User: The target is 6-carboxy-5,6,7,8-tetrahydropterin synthase from a Deltaproteobacteria bacterium.

Target sequence: MIWLTVRFSFEAAHERPEGPQRCRNLHGHGYKLFVTVGGDGGDPLEPDGVRRIVEAHVLRALHNRNLNEILPDVSLEGVTRWIWGRLRGKIPCLWEIRLFETPDVCIAYRGEGDGGNPTAGLTPPAPTIPSTPQG

Starting minibinder: MEDEDDNVYIEIHLNFTSDGDLKVYIIIDGKEISLFTLKGPPSDYSIILRVEVPKNDMEKYAPKILEMIKKQYEKYKQ

Predicted starting complex, target first:
């Protein structure tokens, strides 16, 4: 089984209008988005194709933006589900997305409620973090 | 013993860095086996090739994996 994962970075801001006064201020996160496709269906796995679709339909909408103006739910889960909906049907063999709000906080989503990739026993593990990161 | 005849899980990370280095990591069953650096254009971009291969089929899959890596490197340097 072969999976291709492409990593993206984007910055976006949000505020919690229903939170305490100090949480009503716009504040930013550096998100990391991992998009995984499964590719044995006869279609070639093309990182550039995945990149162009994600840039056009997700990053252009979210990067350097206030998420409250775009999303009904600006929580990590809400952003993740929104991204899935934007990519489903545009990326062949979309398998999984993982969205990190910080290096230690992430959600993985496989479209369980959307008829995407049902939870199969062949789920790849989370991407490994290399021992010598640069940057 | 027979438990080691199952699948091998391989990750190959192509990390294109802002200083123009392409860092290539090879990770087998969660363990980093190799790291080497090639010249590439400056970028902040990563591709992760993730493969689960039956242990006895590695020779069959290795050419496919190499071709995928080669295509990505050639496309990126253009």
């Amino acid at each position: 089984m072969i999976w291709l994962t492409v990593r993206f970075s984007f910055e976006a801001a949000h505020e919690r209008p229903e939170g305490p006064q100090r949480c009503r201020n716009l504040h930013g996160h550096g998100y990391k988005l991992f998009v995984t496709v499964g590719g044995d269906g006869g279609d070639p796995l093309e990182p550039d194709g995945v990149r162009r679709i994600v840039e056009a339909h997700v990053l252009r909408a979210l990067h350097n933006r206030n998420l409250n103006e775009i999303l009904p739910d600006v929580s990590l889960e809400g952003v993740t589900r929104w991204i899935w909906g934007r990519l489903r049907g545009k990326i062949p063999c979309l398998w999984e997305i993982r969205l990190f709000e910080t290096p230690d906080v992430c959600i993985a989503y496989r479209g369980e409620g959307d008829g995407g990739n049902p939870t199969a026993g062949l789920t790849p593990p989370a991407p490994t973090i290399p021992s010598t990161p640069q940057g | 013993m027979e438990d080691e005849d199952d699948n091998v899980y391989i990750e190959i990370h192509l990390n294109f860095t802002s200083d123009g280095d392409l860092k290539v990591y090879i990770i087998i069953d969660g363990k980093e086996i190799s790291l080497f650096t090639l010249k590439g254009p400056p970028s902040d971009y990563s591709i992760i090739l993730r493969v689960e291969v039956p242990k006895n089929d590695m020779e069959k899959y290795a050419p496919k994996i190499l071709e995928m890596i080669k295509k990505q490197y050639e496309k990126y340097k253009q």

Every structure and binding outcome discussed here is computed rather than measured.

For the first step, does Y9L make the binder stick better to the target?

Model: No, predicted binding stays roughly where it was. Y9, on the binder's first strand, rests against target P125, while the shorter leucine finds no lasting partner. Binder I48 also loses target F34, and binder R50 its hydrogen bond to target T5, at little apparent cost. The starting design remains the current lead.

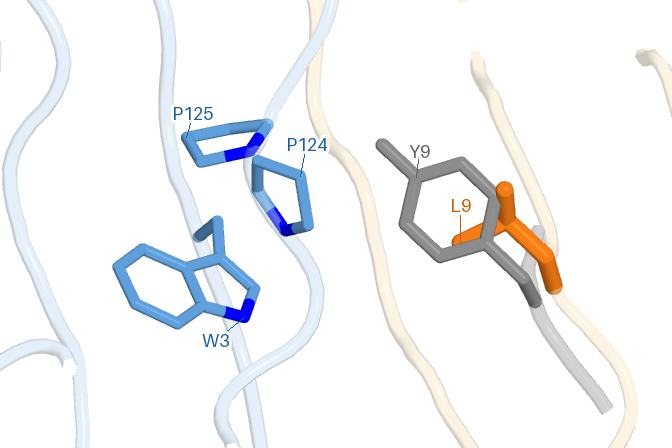
Y9L near target W3, P124 and P125, with the old side chain gray, the new one orange and target residues blue. Dashes in these pictures mark polar contacts in a single prediction; a bond that most other predictions lack is treated as absent in the text.

User: Does D44W render the binder less effective?

Model: Yes, it is predicted to be less effective. Binder loop residue D44 forms a salt bridge with target R7. Tryptophan replaces that charge with bulk, which may explain why the variant has no reliable docking position. D44 stays.

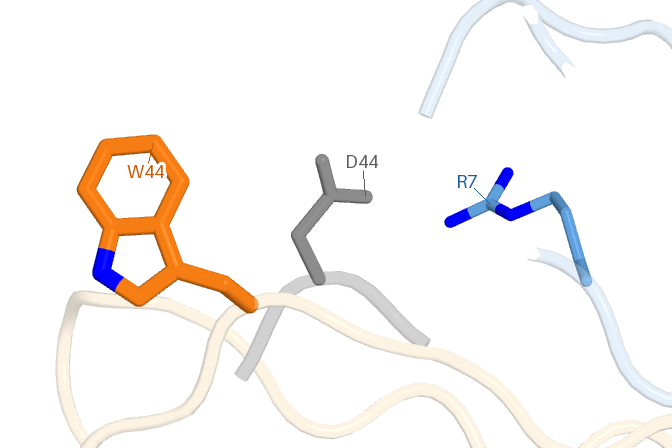
D44W beside target R7.

User: Predict the effect of L35M on complex formation.

Model: It is predicted to leave complex formation essentially unaffected. Neither leucine nor methionine at this third-strand position keeps in touch with the target, and the mutation is set aside.

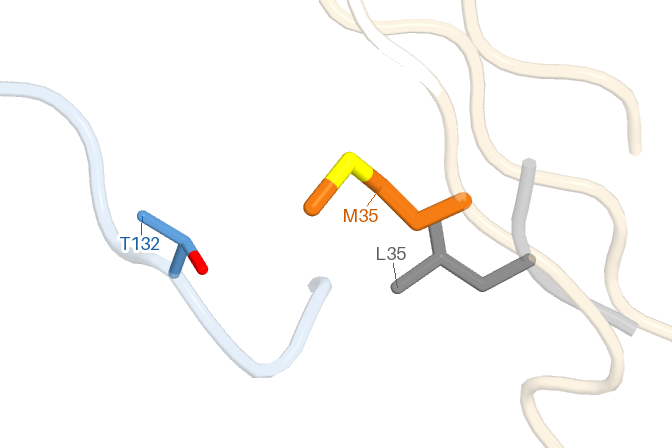
L35M with target T132.

User: Does K23R represent an improvement?

Model: No, modelled binding is neither better nor worse. On the binder's second strand, arginine reaches target P133 where lysine had no stable contact, but this seems to add little. The current lead is unchanged.

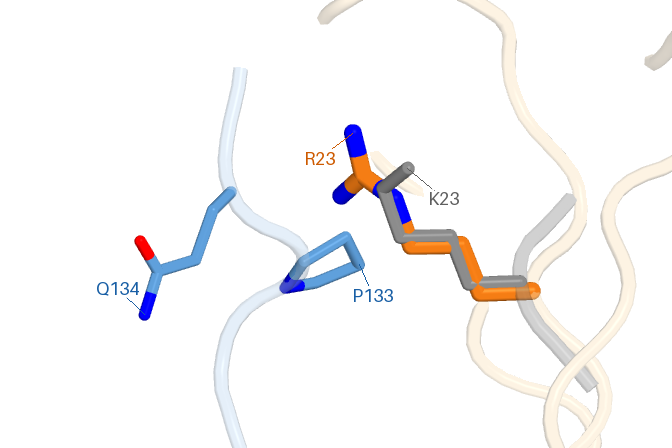
K23R near target P133 and Q134.

User: Rate M68F: helps, hurts, or neutral?

Model: It helps, according to the prediction. M68 on the binder's helix has no consistent target contact, whereas phenylalanine settles against target L4 and P47. Its broad, rigid ring probably covers this nonpolar patch better than flexible methionine. The M68F variant becomes the current lead.

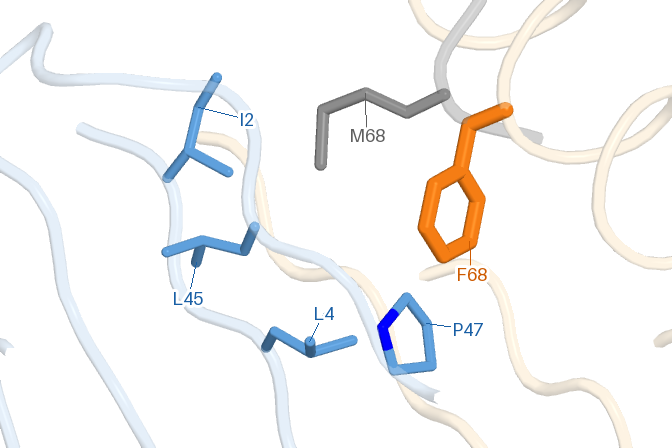
M68F with target I2, L4, L45 and P47.

User: Does I47R/R50S make the binder stick better?

Model: No, predicted binding is worse, and no dependable bound arrangement emerges. Both positions lie on the binder's fourth strand, which pairs with a target strand. In the current lead, I47 touches target P47, while R50 lies against target W3 and hydrogen-bonds to target T5, T36 and the backbones of W3 and P125. A charge at a nonpolar contact could be responsible, as could shortening the arginine. Neither mutation is kept.

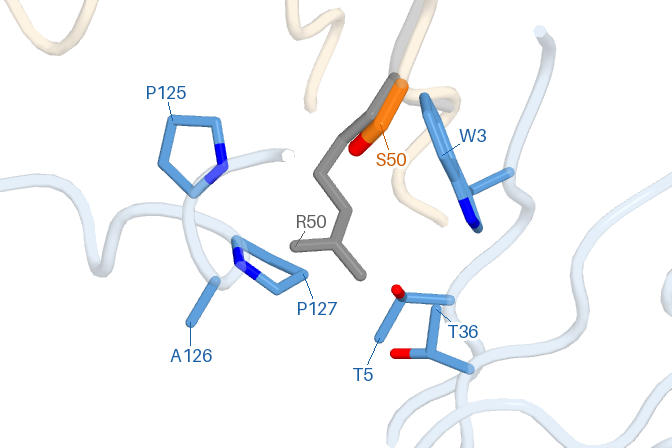
R50S with target W3, T5, T36, P125, A126 and P127.

User: Is the binder less effective with F68Q?

Model: Yes, it is expected to be less effective, and its placement becomes uncertain. Polar glutamine replaces the ring that covers target L4 and P47. With methionine also trailing phenylalanine, this suggests a preference for a large, flat hydrophobic group. F68 stays.

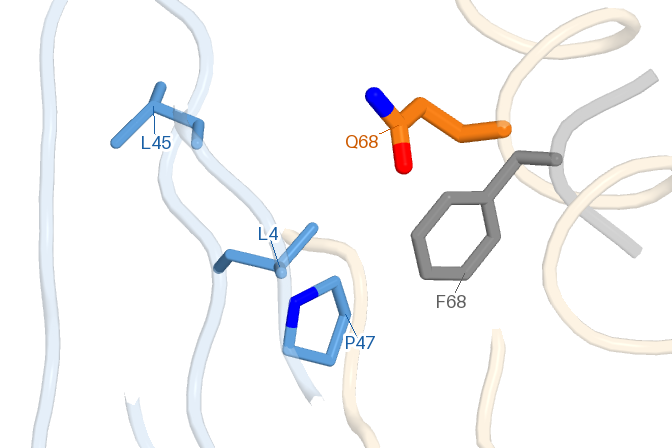
F68Q near target L4, L45 and P47.

User: What does E11K/L49K do to complex formation?

Model: Complex formation is predicted to be strongly disfavoured, with no trustworthy docked structure. In the current lead, first-strand E11 lies against target P127 and T128 and hydrogen-bonds to the latter, while fourth-strand L49 grazes target I2 and W3. Reversing the charge at 11 may break those bonds, and lysine at 49 may sit badly among nonpolar groups. Their effects cannot be separated, and both are dropped.

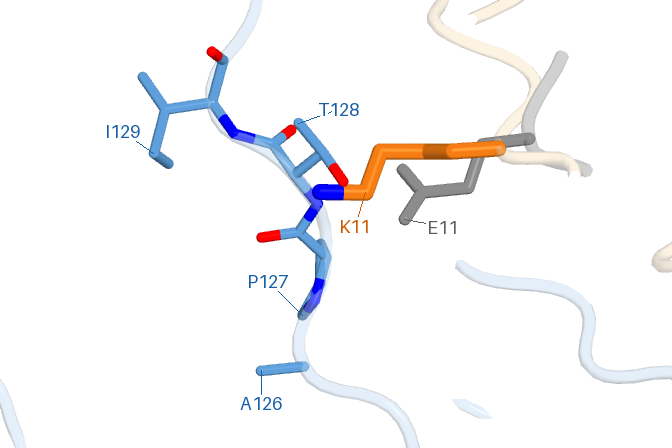
E11K laid onto the earlier design's pose, with target A126, P127, T128 and I129.

User: Is V51I an improvement?

Model: Yes, a predicted improvement. Both residues contact target I2 from the binder's fourth strand, and isoleucine's extra carbon may fill that space better. Elsewhere, binder H13 and R50 gain hydrogen bonds to the target backbone at T128 and A126, while binder Y25, E32 and K75 lose contacts, so the benefit may not be purely local. V51I joins the current lead.

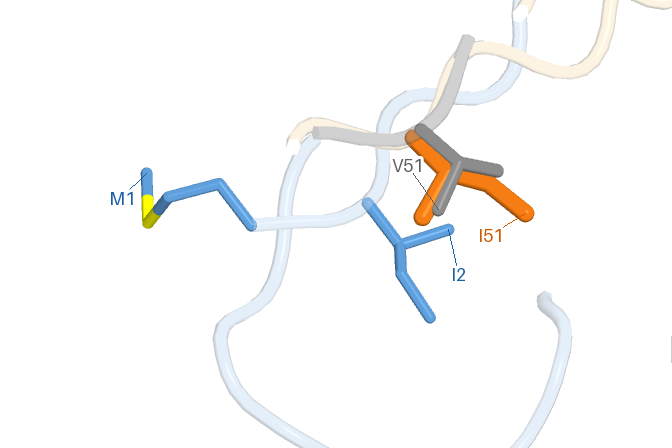
V51I beside target M1 and I2.

User: Does R50K help, hurt, or make no difference?

Model: It is computed to be neutral. Lysine preserves the backbone pairing and packing with target W3, the packing with P125 and the hydrogen bond to the A126 backbone, though the bond to P125 goes. A long, positive side chain of either kind seems adequate. The current lead retains R50.

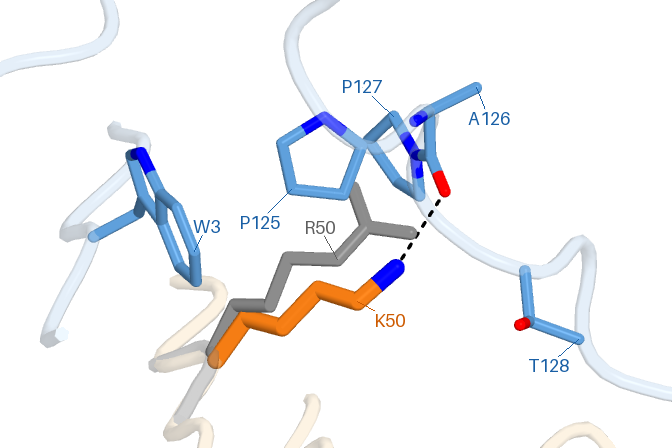
R50K with target W3, P125, A126, P127 and T128.

User: Does I48K tighten binding?

Model: No, it weakens predicted binding. Lysine keeps this fourth-strand position's backbone bond and packing with target T5 but loses target P127. Binder E11 also loses its contacts with target P127 and the T128 backbone, and binder Y9 leaves target W3. Branched, nonpolar isoleucine probably fits better between threonine and proline, and it stays.

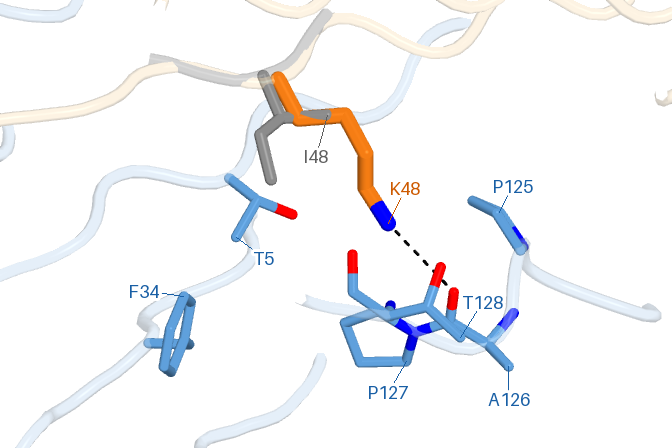
I48K with target T5, F34, P125, A126, P127 and T128.

User: Does H13Y/E52D make the binder less effective?

Model: No, it is predicted to be more effective. On the first strand, Y13 gives up histidine's hydrogen bond to the target T128 backbone and only brushes target P130. On the fourth, D52 keeps glutamate's backbone bond to target M1 and contact with W3. Binder L49 and Y61 now meet target I2, while binder Y9 and E11 lose contacts. Closer packing around I2 may explain the gain, but neither mutation can be credited alone. Both are carried forward.

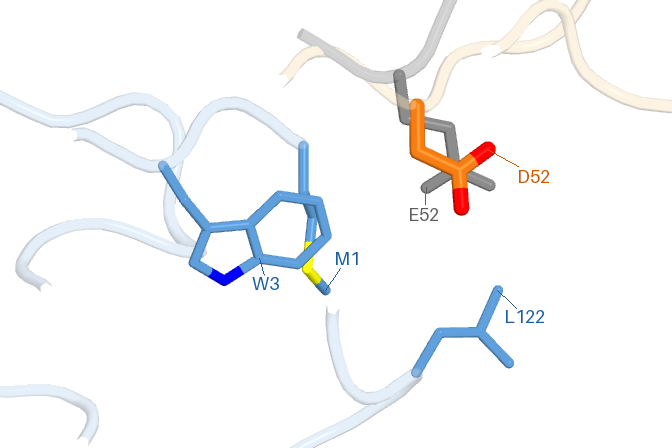
E52D near target M1, W3 and L122.

User: Predict how N15V/D44L affects complex formation.

Model: Complex formation is predicted to be disfavoured. First-strand N15 skims target P130, and valine instead contacts target I129. Binder D44 has salt bridges to target R7 and K32 and a hydrogen bond to S9, whereas leucine offers only a backbone bond to R7. Losing the carboxylate is a likely cause, consistent with D44W, though N15V may contribute. Neither is kept.

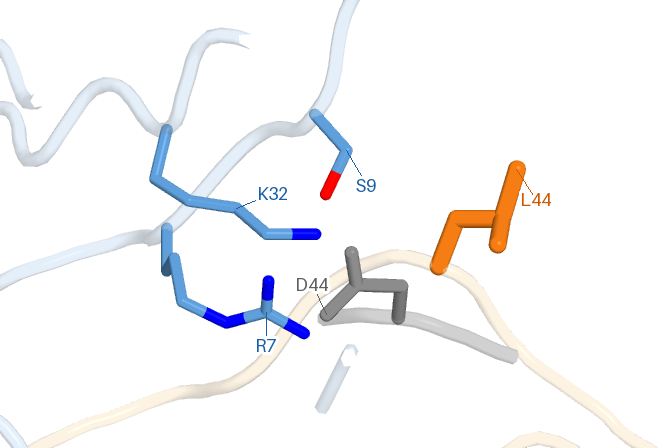
D44L with target R7, S9 and K32.

User: Does the S43V variant improve on the current lead?

Model: Yes, modelled binding improves. Neither residue at this loop position holds a target contact, but neighbouring binder D44 gains packing with target S9, and binder Y45 a backbone hydrogen bond to target R7. Branched valine may steady the approach to the fourth strand. S43V is carried forward.

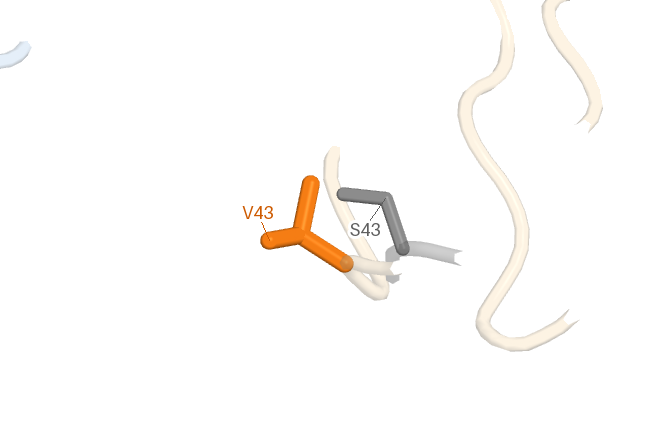
S43V, with no target residue close enough to be drawn.

User: Rate I27Y: helps, hurts, or neutral?

Model: It hurts predicted binding badly. Second-strand I27 has no persistent target contact, while tyrosine reaches target P130. Binder F68 and K75 gain contacts too, but binder D44, Y45 and L49 lose their packing with target S9, F8 and I2, respectively. The larger ring may shift the binder's seating, although the contacts do not fully explain so large a drop. I27 stays.

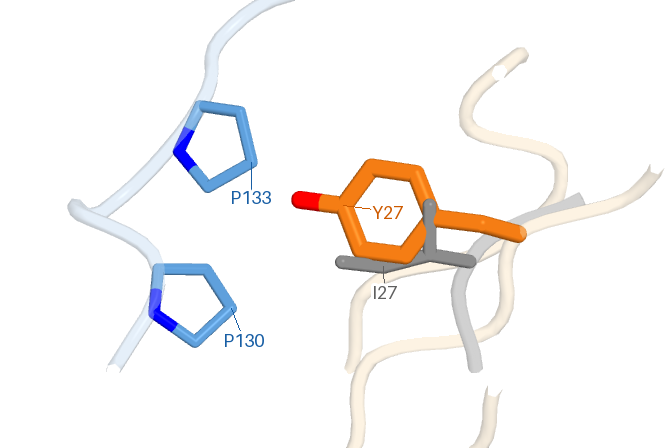
I27Y near target P130 and P133.

User: Is Y9I an improvement?

Model: No, a predicted regression. Binder Y9 only grazes target P125, and isoleucine holds no contact. Binder L49 and F68 lose target L45, and D44 its packing with target S9, despite gains at binder R50, K71 and Q72. Leucine was tolerated here in the starting design, so isoleucine's shape or the intervening mutations may matter more than the missing ring. Y9 stays.

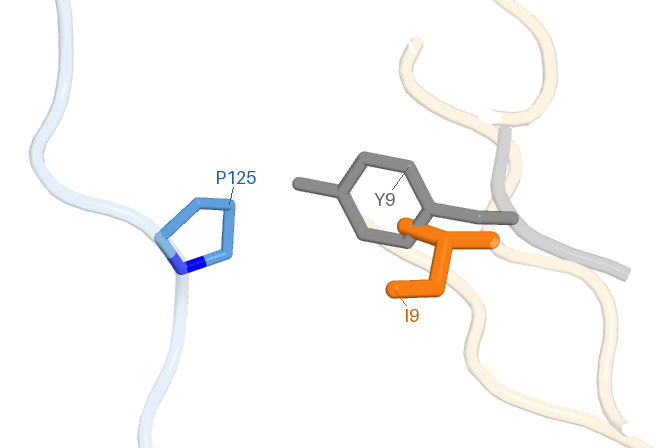
Y9I beside target P125.

User: Which design is best overall?

Model: The design carrying H13Y/S43V/V51I/E52D/M68F is predicted to bind far better than the start, with a confidently modelled interface.

Its sequence: MEDEDDNVYIEIYLNFTSDGDLKVYIIIDGKEISLFTLKGPPVDYSIILRIDVPKNDMEKYAPKILEFIKKQYEKYKQ

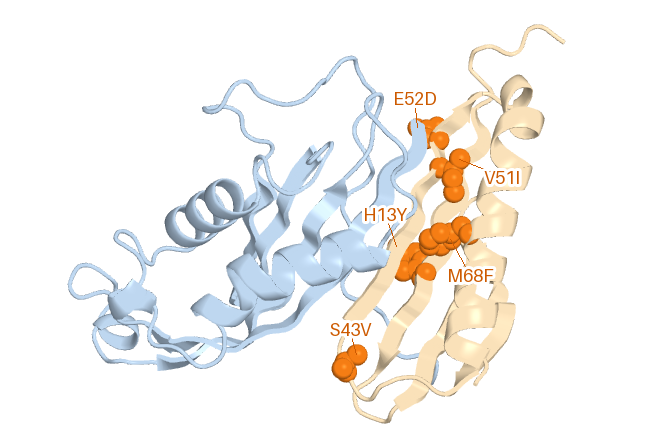
The whole final complex, with the target pale blue, the binder pale orange and side chains that differ from the start as orange spheres.

User: What does this target want from a binder?

Model: The predictions favour a paired strand, with binder S46, I48, R50 and D52 bonding backbone to backbone with target R7, T5, W3 and M1. Along it, isoleucine is preferred to lysine at 48, and either arginine or lysine at 50 can lie against target W3.

They also favour hydrophobic cover beside that strand: binder L49, I51 and Y61 around target I2, binder I47 and an aromatic F68 over target P47, and binder Y45 against target V6 and F8. Complementary charges complete the interface, with binder D44 facing target R7 and K32, and binder K75 facing target D48. Valine at binder position 43 appears to help indirectly.

The predictions argue against bulky hydrophobic replacements for binder D44, glutamine at 68, tyrosine at 27 and isoleucine at 9. Positive charges at 11, 47 and 49 also look risky, though each appears only in a double mutation. New contacts with the target's loop from I129 to P133 bring no predicted gain in these steps, so preserving the strand pairing and the packing around it takes priority.